Designing a minibinder for an Lrp family regulator

The target is a DNA-binding Lrp family transcriptional regulator from Actinomycetes.

Target sequence: MRKAQDVQGEEKSGMPSGDRIDETDARLLLALIDHPRSTTVALADQIGLSRNTVQARLAKLEEGGGLESFERRVSPRRLGCPLTVFAAVQVVQRMLDEVAEALAGIPEVLQVYSVSGPTDLLVQAVAADGDDLYRIAGMILAIPGVERTTTSLVTREIVAYRTAPLIRRQLAAHPHAGR

Starting binder sequence: MMRLTVASRDGRRYTFDLDGDPEDARIAFRAAEEVVKSDDEEEALRILERYADESPEIRRLVEEMRRRQ

Modelled complex:
């Protein structure tokens, strides 16, 4: 018996080690990815479920962390920031927390990862134009504890953020015929 | 230390070391905004040439690019 894979919830820190969605949830998520403004009625008809069942499943997905916030859908380009950069930032290690706090105070910084390797942080930022980017890059370098920055301007987004291929892979991996 | 890297659409990369004059750095970011939209090295060169008189770093890059012609 697959002990950790069949139980709900993760044994470590409350997140599951295996799949948390079933075939019905996967089909519902794919339908929403294709048509994000679908009504509950339209989804129910497409999936073959009652409206109440669709509502209950969506609510459960939201409660379980299966849906990230709406903010992920807002385009920085539509906010006047068409330029995207990644900055590799080397920091004085004892000042990492202070640098992270300062980076969080910059509105144009969308995301910061602590990474392994020759640099310490990977910063995703956006800007309106080259002058704006210069200002933002200067703000980052001026943070006490920042030793070096290498800013790379994004040429083209070759693969946009997406989760549909993962959902389809999970759907294909869940045979329900008796196990 | 501040370094800026940009590429034209053909993948050719251009790197600016921006530890010197702040105005040189400002100009490099402006030039990079245009270069990122260029299709190839010839277009990138034409863009960079417009900034070369105002930026020693861009001037040096332009001279290097011309030598490869």
């Amino acid at each position: 018996m697959r002990k950790a894979q069949d139980v709900q919830g993760e044994e470590k820190s409350g997140m599951p080690s295996g799949d948390r969605i079933d075939e019905t949830d996967a089909r519902l998520l794919l339908a929403l990815i294709d048509h994000p403004r679908s009504t509950t009625v339209a989804l129910a008809d497409q999936i073959g479920l009652s409206r109440n069942t669709v509502q209950a499943r969506l609510a459960k997905l939201e409660e379980g962390g299966g849906l990230e916030s709406f903010e992920r859908r807002v385009s920085p380009r539509r906010l006047g920031c068409p330029l995207t950069v990644f900055a590799a930032v080397q920091v004085v290690q004892r000042m990492l927390d202070e640098v992270a706090e300062a980076l969080a105070g910059i509105p144009e910084v969308l995301q910061v990862y602590s990474v392994s390797g020759p640099t310490d942080l990977l910063v995703q930022a956006v800007a309106a134009d080259g002058d704006d980017l210069y200002r933002i890059a200067g703000m980052i370098l001026a943070i006490p504890g920042v030793e070096r920055t290498t800013t790379s301007l994004v040429t083209r987004e070759i693969v946009a953020y997406r989760t549909a291929p993962l959902i389809r892979r999970q759907l294909a991996a869940h045979p329900h015929a008796g196990r | 230390m501040m370094r800026l890297t940009v590429a034209s659409r053909d993948g050719r990369r251009y790197t600016f070391d921006l530890d010197g004059d702040p105005e040189d750095a400002r100009i490099a970011f402006r030039a990079a905004e245009e270069v990122v939209k260029s299709d190839d090295e010839e277009e990138a060169l034409r863009i960079l040439e417009r900034y070369a008189d105002e930026s020693p770093e861009i001037r040096r890059l332009v001279e290097e690019m011309r030598r490869r012609q």

All structures and outcomes here come from computation, and none has been measured in an experiment.

Does the P22K+E33R variant retain, exceed or fall short of the starting design's binding? It is predicted to fall far short. In the binder's first helix, Pro22 makes a backbone hydrogen bond to target Tyr134, while Glu33 rests against target Leu83, Asp129 and Gly130 and hydrogen-bonds to the Gly130 backbone. The variant yields no reliable bound structure, so the effects of its long, positive side chains cannot be traced.

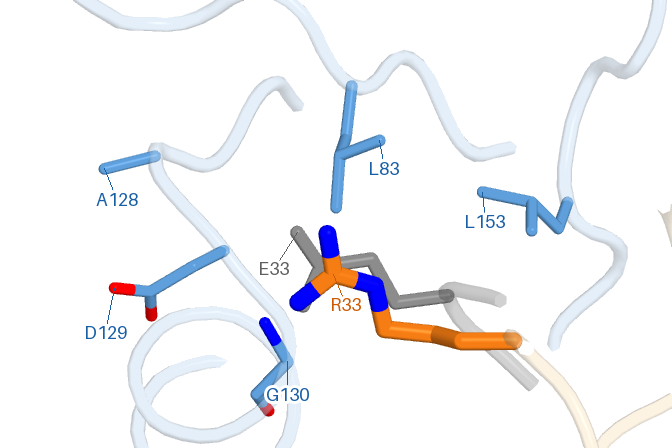
E33R beside target Leu83, Asp129 and Gly130, with the old side chain gray, the new one orange and the target's residues blue. Only one of the repeated predictions is pictured each time, with dashes for its possible hydrogen bonds; the discussion ignores those that don't recur across predictions.

Should R26L+E33L be avoided? Yes, predicted binding drops sharply. In the same helix, Leu26 keeps the arginine's contact with target Tyr134 and adds Asp131. Leu33 lies against target Leu83, Gly130 and Leu153 but cannot make the glutamate's hydrogen bond, and binder Arg30 stops packing against Asp131. A greasy side chain beside that aspartate may be a poor match, though either mutation could be responsible.

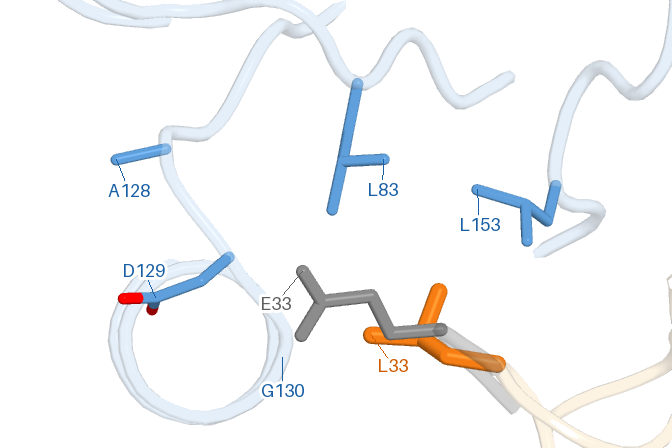
E33L near target Leu83, Gly130 and Leu153.

Is it true that R30W+V36E would impair recognition of the target? True, and the predicted damage is large. Binder Arg30 forms a salt bridge with target Asp131, which tryptophan replaces with a hydrogen bond, although binder Arg26 picks up a bridge to that aspartate. Farther along the helix, Val36 touches target Leu153 and Thr155, whereas Glu36 keeps only Leu153. Placing a charge against that leucine is plausibly costly.

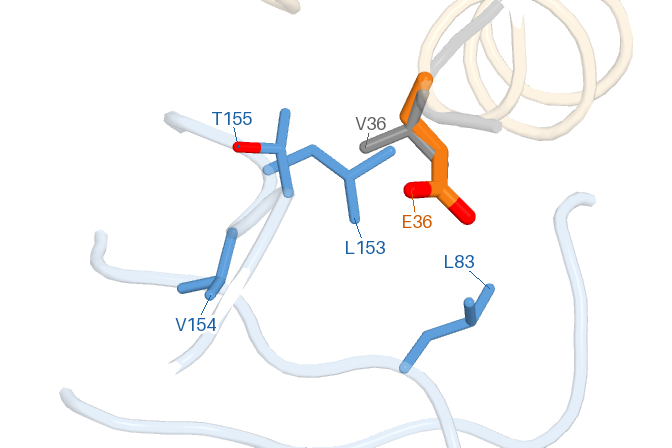
V36E near target Leu153 and Thr155.

How does R30H+V36K compare with the incumbent, which is still the starting design? Its predicted binding is weaker. Binder His30 hydrogen-bonds to target Asp131 without arginine's salt bridge or packing. Lys36 gives up target Thr155 and lies against Leu83 and Leu153, nonpolar neighbors that probably do little for its charge.

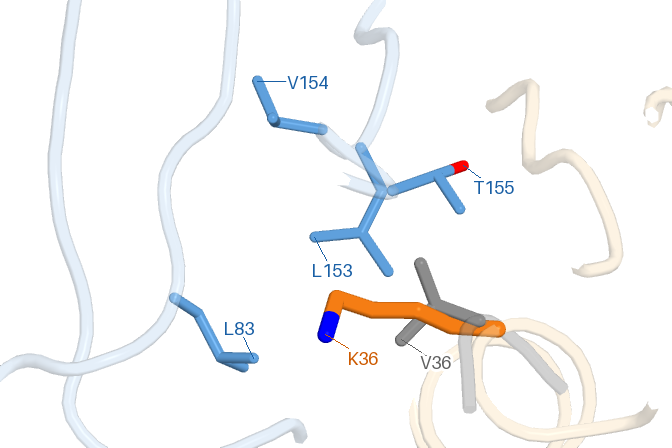
V36K near target Leu83, Leu153 and Thr155.

Is R3K+F29Q a pair to avoid? Yes, it fares far worse, with no dependable complex predicted. Arg3, in the binder's first strand, makes backbone hydrogen bonds with target Thr149 and Thr151 and leans on Thr150. Binder Phe29 reaches from the helix to target Gly130, Leu133, Tyr134 and Ala137. Lysine retains the charge and could make the same backbone bonds, so losing the aromatic ring is the likelier cause, though this is an inference.

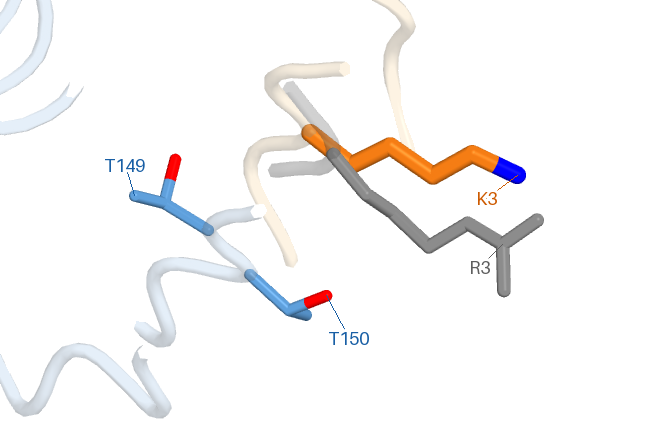
R3K beside target Thr149 and Thr150.

Would T5E+S8T impair recognition? No, recognition is predicted to improve. In the binder's strand, Glu5 preserves threonine's backbone bonds with target Thr151 and Leu153, adds packing against Thr150 and Ser152, and hydrogen-bonds to Ser152. Thr8, like the serine before it, only grazes target Thr155. Elsewhere, binder Arg9 gains contact with Thr155 and Ala32 with Leu153. A longer polar side chain seems to suit these hydroxyl-bearing neighbors, but the gain belongs to the pair. Both mutations carry forward in the new incumbent.

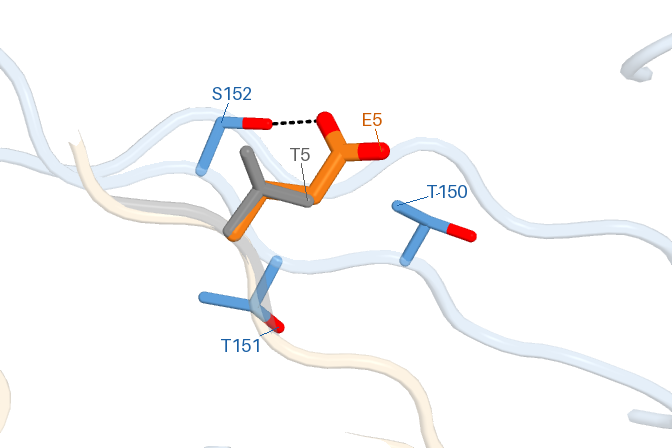
T5E beside target Thr150, Thr151 and Ser152.

Does L4Y+R30G match, beat or trail the new incumbent? It is predicted to trail by a wide margin, and no trustworthy bound pose emerges. Binder Leu4 sits against target Thr151, where tyrosine may be too bulky. Glycine at binder position 30 removes the side chain that pairs with target Asp131 and may also loosen the helix.

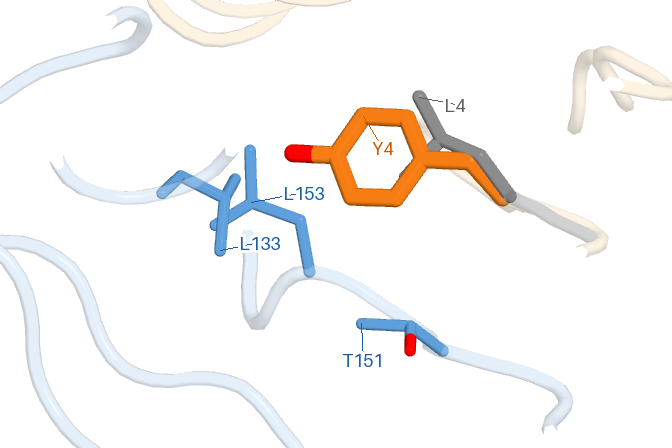
L4Y among target Leu133, Thr151 and Leu153.

Should one steer clear of E5T+D53E? Not necessarily, since predicted binding is about the same. Restoring binder Thr5 loses the packing against target Thr150 and Ser152, but the backbone bonds remain and threonine also hydrogen-bonds to Ser152. Binder Arg9 loses target Thr155. Position 53, in the binder's second helix, makes no lasting target contact with either residue. Glutamate's extra packing thus appears dispensable, which cautions against crediting T5E alone for the earlier gain. The incumbent keeps Glu5 and Asp53.

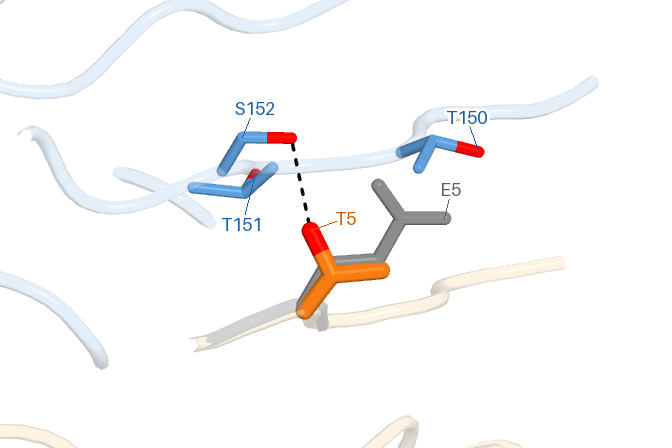
E5T beside target Thr150, Thr151 and Ser152.

Is it fair to say that R26W+R30K would hurt recognition? Yes, predicted recognition suffers. Binder Trp26 stays against target Tyr134 and hydrogen-bonds to Asp131. Lys30 still touches Asp131 but forms no salt bridge, and binder Phe29 loses target Gly130. Positive charge alone may not be enough here, as arginine's longer, forked side chain can engage a carboxylate in ways lysine cannot.

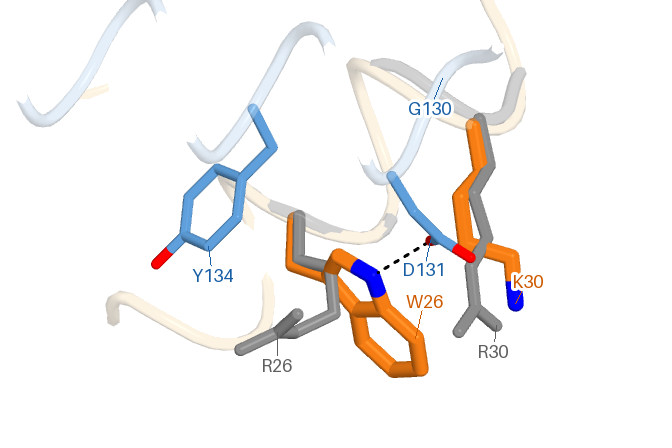
R26W+R30K beside target Gly130, Asp131 and Tyr134.

Does P22R+A32V hold, raise or lower the incumbent's binding? The prediction is that it lowers it. Binder residue 22 only brushes target Tyr134 before and after, and Val32 meets target Leu153 as alanine does. Binder Arg26 gains a salt bridge to target Asp131, while Arg9 loses Thr155 and Phe29 loses Gly130. These contacts do not clearly explain the decline, although branched valine is generally less comfortable in a helix than alanine.

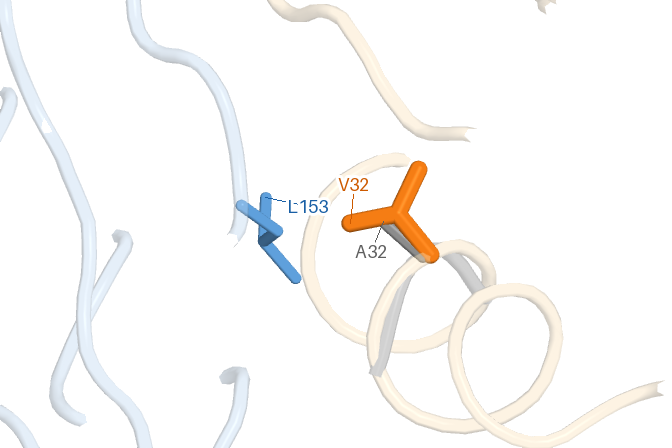
A32V next to target Leu153.

Is R30F+V36Q best left out? Yes, modelled binding falls steeply. Binder Phe30 hardly reaches target Gly130 and Asp131 and cannot form a salt bridge. Gln36 keeps target Leu153 but loses Thr155. Binder Arg9, Phe29 and Ala32 also lose contacts, with target Thr155, Gly130 and Leu153 respectively. A neutral polar residue at 36 may suit this patch no better than a charged one, although every change there comes with the loss of Arg30.

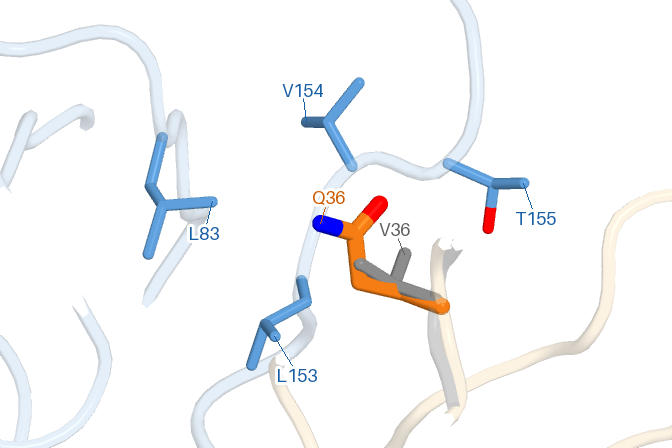
V36Q near target Leu153 and Thr155.

Would R30K+E33Q weaken recognition? It would, according to the prediction. Binder Gln33 reproduces the glutamate's contacts, including the hydrogen bond to target Gly130. Lys30 again touches target Asp131 without a salt bridge, and the variant declines even though binder Arg26 forms one. This points toward Arg30 being hard to replace, though an effect of Gln33 cannot be excluded.

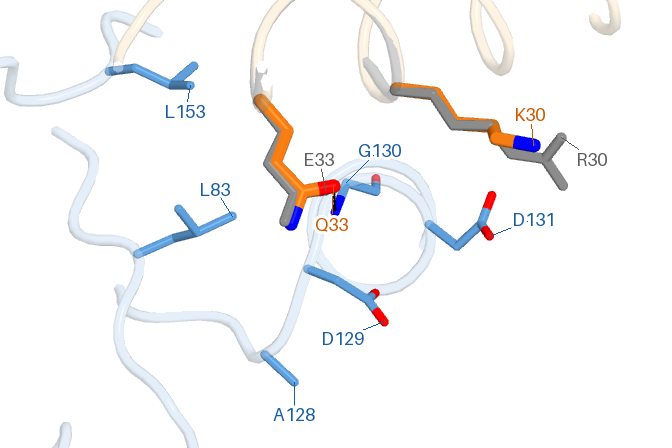
R30K+E33Q near target Leu83, Asp129, Gly130 and Asp131.

Does M1G+E33A retain, exceed or fall short of the incumbent's binding? It is predicted to exceed it. At the start of the binder's strand, Gly1 gives up methionine's contact with target Arg148 but keeps the backbone bonds with Glu147 and Thr149. Ala33 loses the hydrogen bond to target Gly130 and only skims that surface. Binder Arg26 gains a salt bridge to target Asp131, while Phe29 loses Gly130. A small, neutral residue may fit more easily beside the target's acidic Asp129, but the two mutations cannot be credited separately. Both carry forward in the new incumbent.

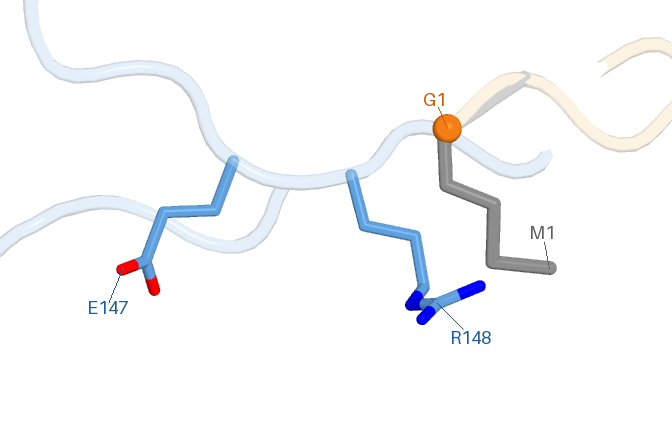
M1G beside target Glu147 and Arg148.

Is there reason to avoid R9L+E23A? Not especially, as the predicted effect is neutral. In the loop after the binder's strand, Leu9 rests against target Thr155 as arginine does, suggesting that this contact needs no charge. Position 23, in the binder's first helix, has no persistent target contact as glutamate or alanine. Neither mutation is kept.

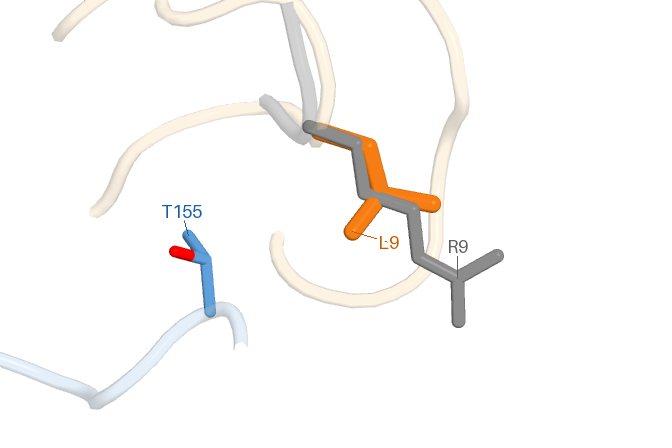
R9L next to target Thr155.

Is it true that R9L+K37R would impair recognition? Not true, for predicted recognition stays about level. Binder Leu9 again preserves the contact with target Thr155. In the binder's first helix, Lys37 has no steady partner, and Arg37 makes only glancing contact with target Pro82 and Leu83. Both positions seem peripheral, and the incumbent stands.

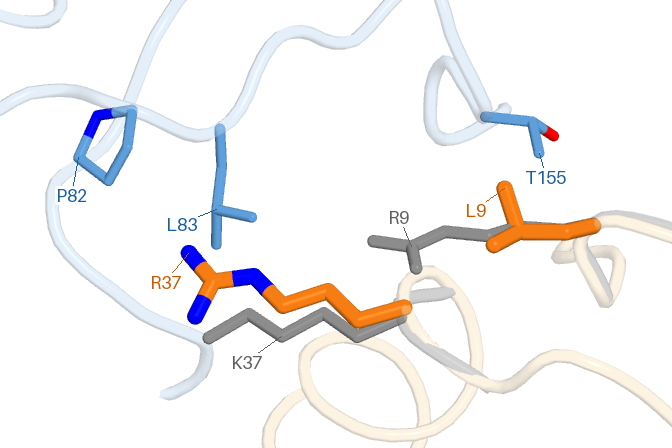
R9L+K37R near target Pro82, Leu83 and Thr155.

Where does L4F+R26L stand against the incumbent? Its predicted binding is far weaker. Binder Phe4 touches target Thr151 and Leu153 as leucine does. Leu26 lies against target Asp131 and Tyr134 but forfeits arginine's salt bridge. Binder Phe29 regains target Gly130, while Glu5 loses its packing against Ser152, Pro22 its bond to Tyr134, and Ala32 its contact with Leu153. The larger ring may shift the binder, and the lost charge pair may add to the cost.

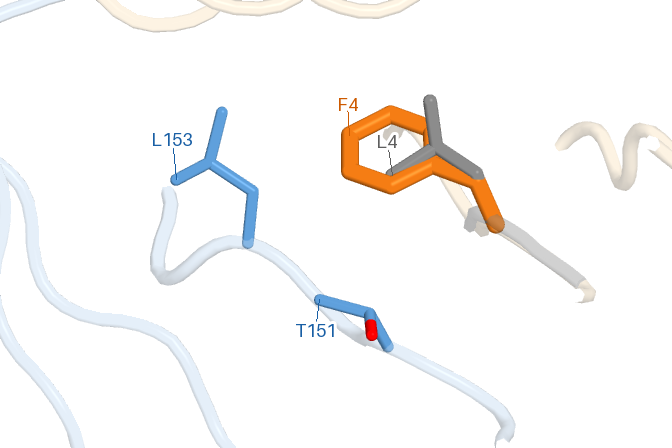
L4F beside target Thr151 and Leu153.

Should G1E+E5Y be avoided? Yes, computed binding drops. Binder Glu1 keeps the backbone bonds and adds packing and a salt bridge with target Arg148. Tyr5 retains its own backbone bonds and the packing against target Thr150 and Ser152, but lacks the hydrogen bond to Ser152. Glutamate and threonine both make that bond in comparably performing designs, so it may matter. The new salt bridge is not enough to make this pair an improvement.

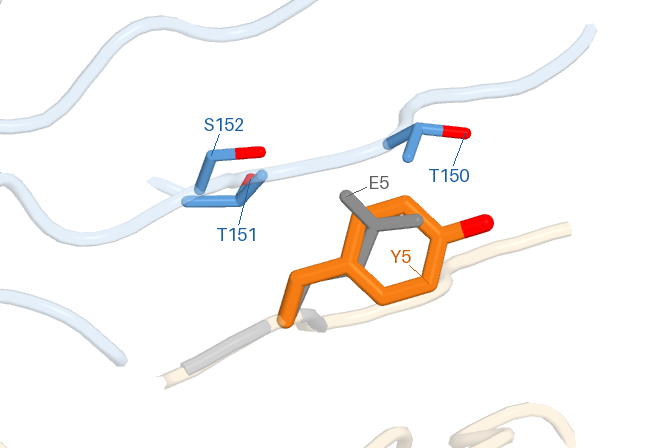
E5Y beside target Thr150, Thr151 and Ser152.

The best design overall carries M1G+T5E+S8T+E33A. It is predicted to bind better than the starting design, and its interface is modelled with confidence.

Final binder sequence: GMRLEVATRDGRRYTFDLDGDPEDARIAFRAAAEVVKSDDEEEALRILERYADESPEIRRLVEEMRRRQ

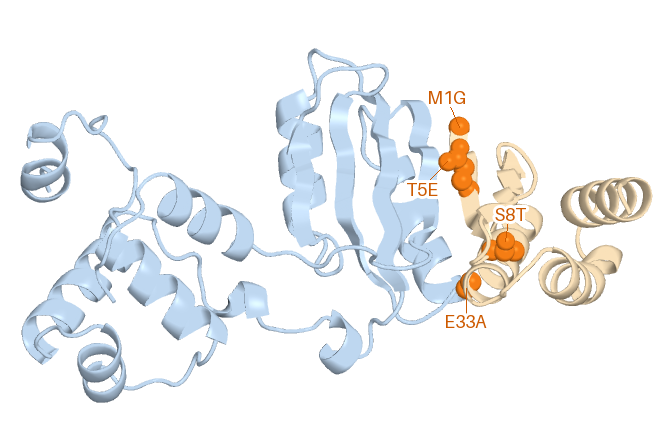
The whole final complex, with the target pale blue, the binder pale orange and the side chains that differ from the start as orange spheres.

What does this target want from a binder? The predictions favor a strand that pairs, backbone to backbone, with target Glu147, Thr149, Thr151 and Leu153 through binder positions 1, 3 and 5. Glycine suffices at position 1, and position 5 appears to prefer a polar side chain that can bond to target Ser152. Nonpolar residues fill the spaces between, with binder Met2 against target Ala137 and Leu141, and Leu4 and Val6 against Leu153.

On the binder's helix, the predictions favor Phe29 against target Leu133, Tyr134 and Ala137, with Pro22 and Ala25 beside Tyr134 and arginines at 26 and 30 for Asp131. Small, nonpolar Ala32 and Val36 cover target Leu153, and alanine serves at 33. Binder positions 9, 23, 37 and 53 appear tolerant of the changes tried.

Because the mutations come in pairs, the cautions are inferences. The predictions weigh against replacing binder Arg26, Arg30 or Phe29, putting an aromatic ring at 4 or 5, using arginine or leucine at 33, and placing a polar or charged side chain at 36.